Student: The target is 7,8-dihydroneopterin aldolase from Eisenbacteria bacterium: MDRMSLVNMVLFPRLGVTEWEKEGVNKVALDLDLYLDMEAAAREDRMSATVDYSEVYTRVQEVSKVRKYHLIESLTHDIVQTVFESFPQVVRVVARLRKKNLPFDANLDHVEVSLDRSR

The starting nanobody, numbered sequentially, is: QVQLQESGGGLVQAGGSLRLSCAKSGRTSGYSVMGWFRQAPGKEREFVAAISLLIGRTNYADSVKGRFTILRDKGMNTAYLQMNSLEPEDTAVYYCAAGSILGVSLEEYEFWGQGTQVTVSS

Computed backbone of the complex, before any changes:
């Protein structure tokens, strides 16, 4: 199945337990795989037959800022649901969200949440 | 740039119901949160309810929880406030607002409607 990916999209969501925001501290990175049939768009060279990745980018940025998230799982869930609601051509989404700035002293590179959903 | 039009206000007896409507138009990208605030005579404008048109999540003031429900149109241009079990203390001008953050503070809402009067008689 054909796929469009937005790779290493940096987000500054409202994360954590405090009410005040330190946006730089809450940096995460997202890989977003969108599965859709691209044959018509490829043959016809026509924007209306594909997903506009700039609109995907904008929607994801808006989701990350719209509320406080206590869990990166919840942010990733809302991202996936927004893609399904906004882009009816997309039949499957894989979202991988990475957080390096951890609330404990850890000998690992990052924590990653991966959600894989189909319509 | 964003324009908001409220409707649905009026006079109602205590215990009754009203539904407010707010239609959003103009450049709407990035202003996906719609909220309702109210201002009674001699009081400051206070938060009532808000919804993200984008993710569907809601916030409510404690004073209206269980009585009011905020809803979105699936087309994402309109928010509704269903007000049940109305009390005389709910009497106020109700303002629709739009912003980018699902918050409870006036400062988080950039665009405002003209207001619609709700009067609850005892």
């Amino acid at each position: 199945m054909d796929r469009m990916s937005l790779v290493n999209m940096v987000l500054f969501p409202r994360l954590g337990v405090t009410e005040w925001e330190k946006e730089g501290v809450n940096k995460v990175a997202l890989d977003l795989d969108l599965y859709l049939d691209m044959e018509a768009a490829a043959r016809e060279d026509r924007m209306s037959a594909t997903v506009d990745y700039s609109e995907v980018y904008t929607r994801v940025q808006e989701v990350s800022k719209v509320r406080k998230y206590h869990l990166i799982e919840s942010l990733t869930h809302d991202i996936v649901q927004t893609v399904f609601e906004s882009f009816p051509q997309v039949v499957r989404v894989v979202a991988r969200l990475r957080k390096k700035n951890l609330p404990f002293d850890a000998n690992l590179d990052h924590v990653e949440v991966s959600l894989d959903r189909s319509r | 740039q964003v324009q908001l039009q409220e409707s649905g206000g009026g006079l109602v007896q205590a215990g009754g119901s009203l539904r407010l409507s707010c239609a959003k138009s103009g450049r709407t990208s990035g202003y996906s949160v719609m909220g309702w605030f109210r201002q009674a005579p001699g009081k400051e404008r206070e938060f009532v309810a808000a919804i993200s048109l984008l993710i569907g999540r809601t916030n409510y003031a404690d004073s209206v929880k269980g009585r009011f429900t905020i809803l979105r149109d699936k087309g994402m241009n309109t928010a509704y406030l269903q007000m049940n079990s109305l009390e005389p203390e709910d009497t106020a001008v109700y303002y629709c607002a739009a912003g980018s953050i699902l918050g409870v503070s006036l400062e988080e809402y950039e665009f405002w409607g003209q207001g619609t009067q709700v009067t609850v008689s005892s």

Tutor: Every structure and binding effect here is a computational prediction, not a measurement.

Student: Binder R57 forms a salt bridge with target D78 and lies against target R67, while binder L102 makes a backbone hydrogen bond with target V66. Is R57K+L102D likely to hurt binding?

Tutor: Yes, it likely hurts badly, and no reliable pose emerges. Lysine keeps the charge but has less reach, and aspartate may sit poorly beside the nonpolar V66. Either could be responsible.

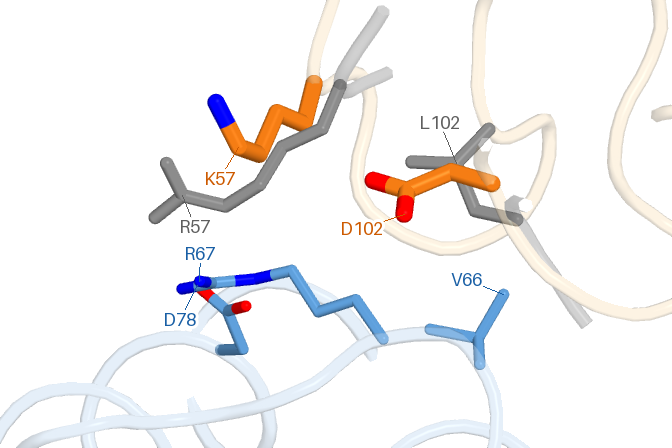
R57K+L102D near target V66, R67 and D78, with old side chains gray, new ones orange and target residues blue. Only one of the repeated predictions is pictured each time, with dashes for its possible hydrogen bonds; the description keeps to bonds found in a majority of the models.

Student: In the binder's CDR2 loop, L54 packs against target E62, V63 and T82, and I55 against V63, V66, R67 and D78. Does L54A+I55M do anything to binding?

Tutor: Yes, it weakens predicted binding greatly, leaving the placement uncertain. Alanine removes nonpolar bulk, and flexible methionine may fit less snugly than isoleucine.

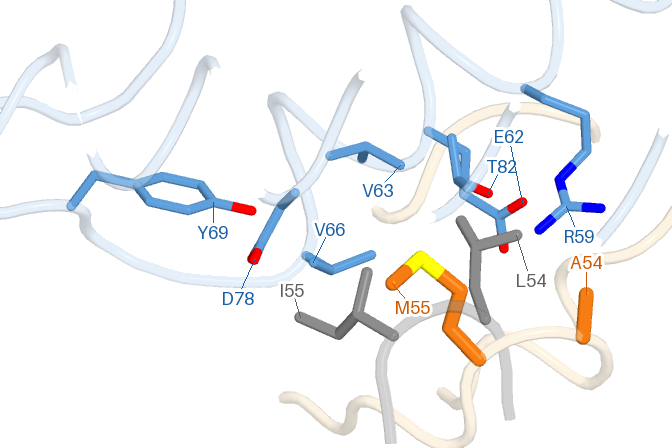
L54A+I55M beside target E62, V63, V66, D78 and T82.

Student: What's the verdict on L54I+I55V, at those same contacts?

Tutor: Unfavorable: predicted binding is weaker, with no dependable pose. Both side chains stay hydrophobic, so shape or the shorter reach of valine may matter.

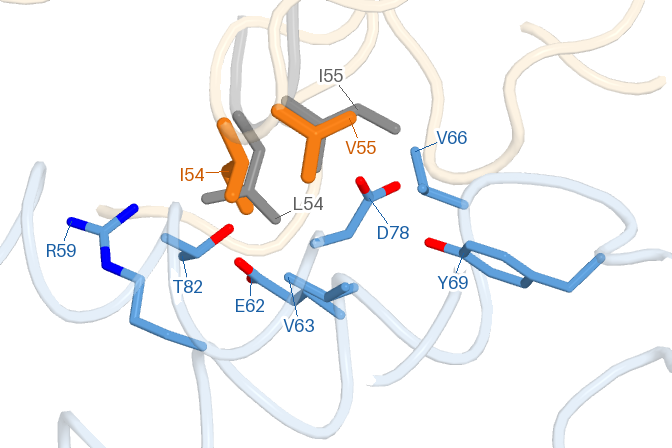
L54I+I55V beside target E62, V63, V66, D78 and T82.

Student: Binder S29 grazes target E62, and binder S52 grazes V66. In which direction does S29L+S52G push binding?

Tutor: Sharply downward in the prediction, without a settled pose. Such faint contacts explain little, though glycine might loosen CDR2.

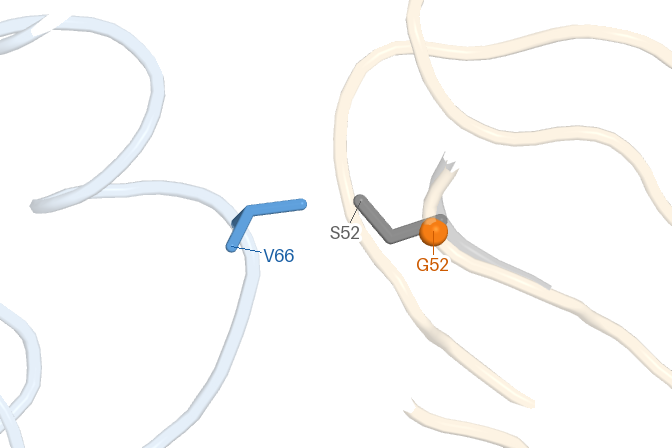
S52G near target V66, overlaid on the earlier design's pose.

Student: Assume S29R+S52Y replaces those same serines. Is binding predicted to drop?

Tutor: No, it's predicted to rise greatly, and this becomes the working design. Y52 packs against target V63 and V66, while R29 finds no steady partner. The pose shifts: binder I55 trades V63 and V66 for Q81 and T82, L54 eases off E62, and framework M76 meets target E85. The ring plausibly covers the valines as serine cannot, though R29 may contribute.

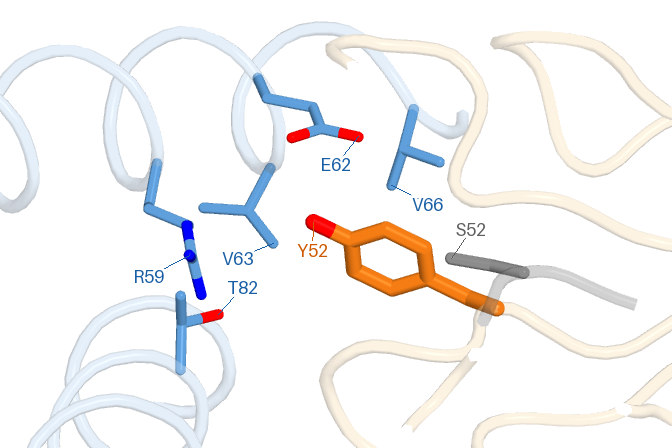
S52Y beside target E62, V63, V66 and T82.

Student: Binder S32 now hydrogen-bonds to target E62, and Y52 covers the valines. Does S32N+Y52H compromise recognition?

Tutor: Yes, predicted recognition suffers severely, and the pose becomes uncertain. Histidine is smaller and more polar than tyrosine, and asparagine may not preserve the hydrogen bond.

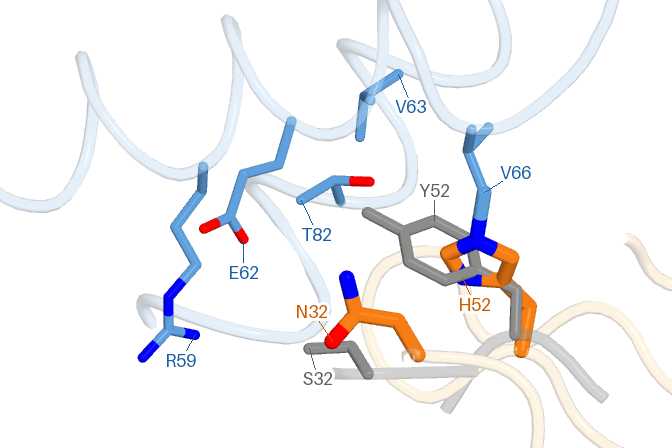
S32N+Y52H near target E62, V63 and V66.

Student: Binder I101, in CDR3, only brushes target R14, K65 and V66. Is Y52I+I101K, which also replaces the ring on the valines, likely to hurt?

Tutor: Yes, probably a great deal, and no convincing pose appears. Isoleucine lacks the ring's broad face, and lysine may be repelled by R14 and K65.

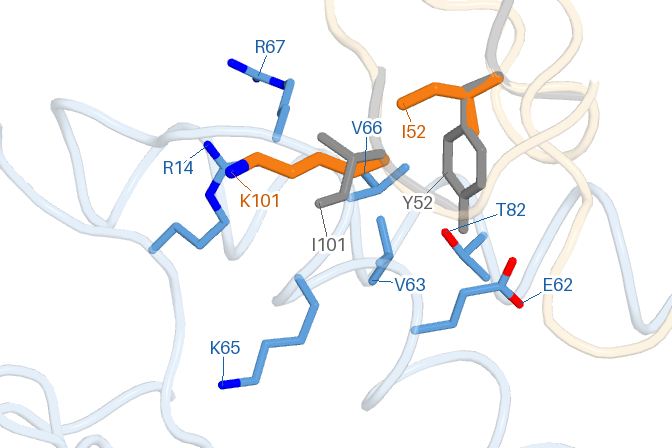
Y52I+I101K near target R14, V63, K65 and V66, overlaid on the earlier design's pose.

Student: Next to that lightly touching I101, binder L102 holds the backbone bond to V66. Does I101P+L102I affect binding?

Tutor: Yes, it's predicted to weaken it substantially, with no trustworthy placement. Proline and a side chain branched near the backbone could both distort the stretch that forms this bond.

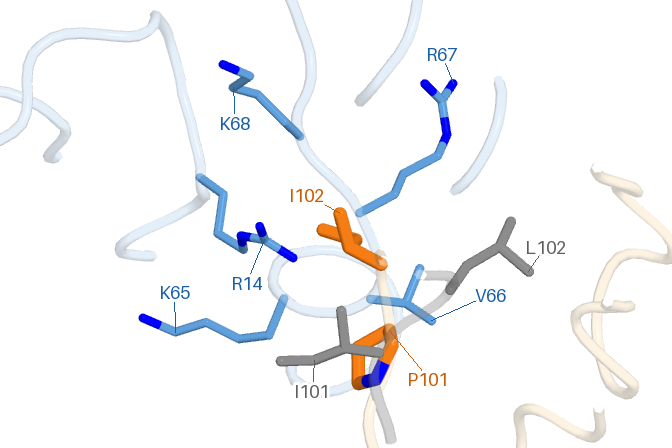
I101P+L102I near target R14, K65, V66 and R67, overlaid on the earlier design's pose.

Student: Binder I55 rests against target D78, Q81 and T82, and L102 bonds to V66. What's the verdict on I55L+L102P?

Tutor: Very unfavorable: expected binding is far weaker and the pose unresolved. Proline has no backbone NH to donate, which may break the V66 pairing. Leucine could also fit differently at 55.

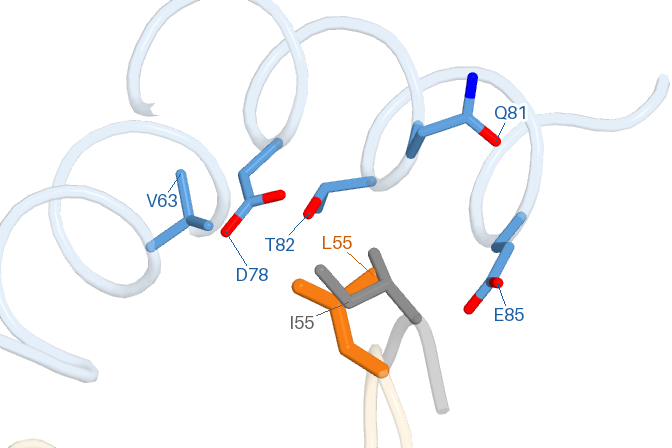
I55L beside target D78, Q81 and T82.

Student: Binder Y52 covers V63 and V66, while S100 just skims V66. Which way does Y52S+S100Q push binding?

Tutor: Steeply downward, as modelled. S52 merely grazes V66, and Q100 grazes K65 and V66. Binder I55 slides from Q81 and T82 back to the valines, L54 returns to E62, and R57 loses its salt bridge with D78. This partial return to the starting arrangement suggests that tyrosine holds the shifted pose.

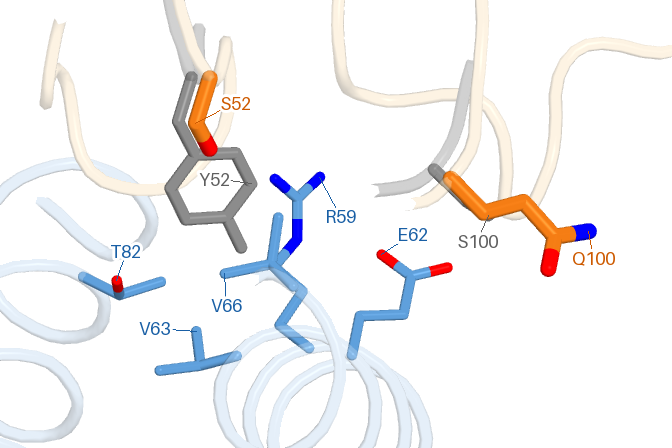
Y52S+S100Q near target E62, V63, V66 and T82.

Student: Assume I55Q+I101L, altering the binder's contact with D78, Q81 and T82 and its light touch on R14, K65 and V66. Is binding predicted to drop?

Tutor: Yes, it's predicted to drop a long way, with no clear pose. Despite its polar neighbors, position 55 may need nonpolar packing that glutamine supplies poorly. An effect of I101L can't be excluded.

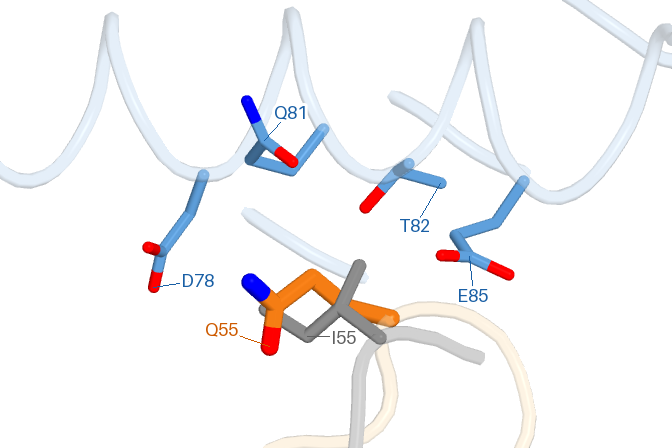
I55Q beside target D78, Q81, T82 and E85.

Student: Does S32F+Y52S, at the binder's hydrogen bond to E62 and its contact with the valines, compromise recognition?

Tutor: Yes, computed recognition is heavily compromised, and the placement is doubtful. Phenylalanine's side chain cannot make that hydrogen bond, and a ring at 32 apparently doesn't replace one at 52.

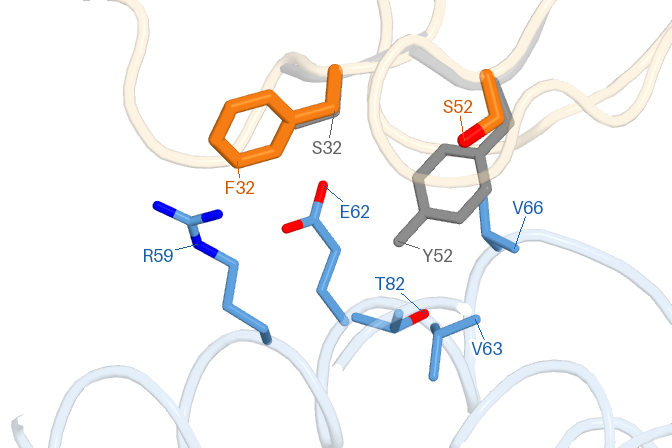
S32F+Y52S near target E62, V63 and V66, overlaid on the earlier design's pose.

Student: Binder L54 now only brushes target R59, E62, T82 and E85. R57 still bridges to D78 while lying against R67. Is L54I+R57S likely to hurt?

Tutor: No, it should actually help, and it becomes the working design. I54 packs against T82, and S57 hardly reaches D78. Removing a positive charge beside R67 may outweigh the lost salt bridge. L54I also appeared in a weaker candidate, but with I55V and before the pose shifted, so neither mutation earns sole credit.

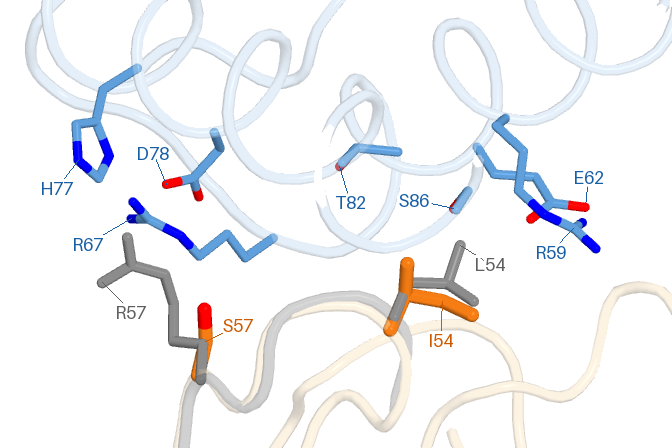
L54I+R57S near target E62, R67, D78 and T82.

Student: Binder V33 lightly touches V66, and I55 still packs against D78, Q81 and T82. Does V33L+I55L change binding?

Tutor: Yes, predicted binding weakens greatly. L33 has no consistent target contact, and L55 keeps D78 and Q81 but loses T82. Isoleucine's branching may suit that spot better, although L33 could also disturb the loops.

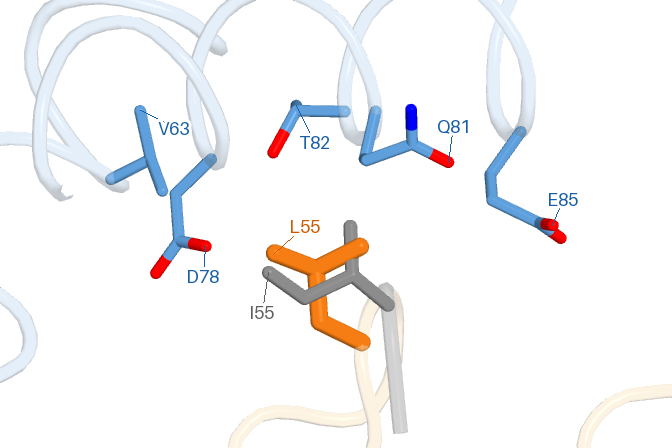
I55L beside target V63, D78, Q81 and T82.

Student: Binder Y52 sits on the valines, and L102 both bonds to V66 and packs against R67. What's the verdict on Y52W+L102F?

Tutor: Unfavorable: predicted binding is weaker. W52 keeps both valines and adds D78, while F102 retains the backbone bond and the R67 contact. The contacts don't explain the decline, though the larger side chains may fit less comfortably.

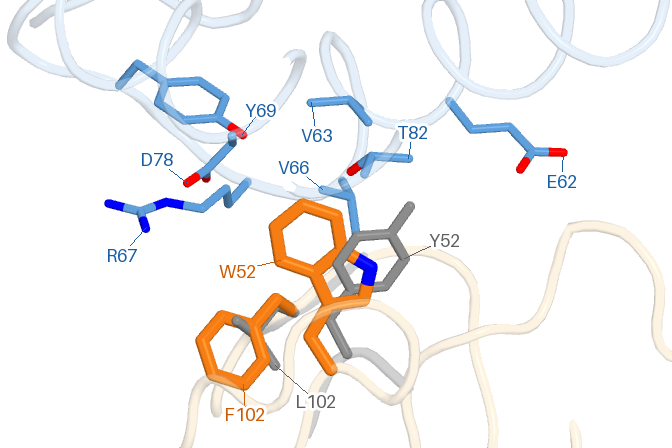
Y52W+L102F near target V63, V66, R67 and D78.

Student: Which design comes out best, and what does this target want?

Tutor: The best carries S29R+S52Y+L54I+R57S, with far stronger predicted binding than the start and a confidently modelled interface: QVQLQESGGGLVQAGGSLRLSCAKSGRTRGYSVMGWFRQAPGKEREFVAAIYLIIGSTNYADSVKGRFTILRDKGMNTAYLQMNSLEPEDTAVYYCAAGSILGVSLEEYEFWGQGTQVTVSS

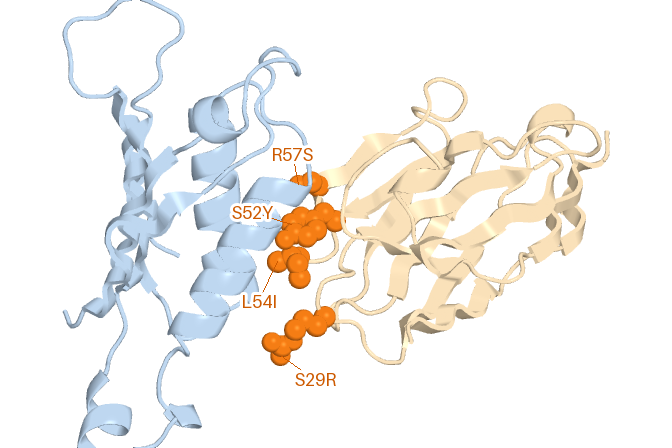
The final complex, with the target pale blue, the binder pale orange and side chains that differ from the start as orange spheres.

Tutor: The predictions favor tyrosine at binder position 52 over target V63 and V66, isoleucine at 54 against T82, and isoleucine at 55 against D78, Q81 and T82. They favor keeping leucine at 102, with its backbone bonded to V66 and its side chain against R67.

Around that core, binder R72 forms a salt bridge with target E85, M76 packs against the same residue, and R29 pairs with target E55 in the final model. A small, neutral serine at 57 appears to suit the neighborhood of R67.

The predictions argue against other side chains tried at 52 or 55, proline at 101 or 102, and added positive charge near target R14 and K65. Because every candidate pairs two mutations, these preferences remain inferences about the individual positions.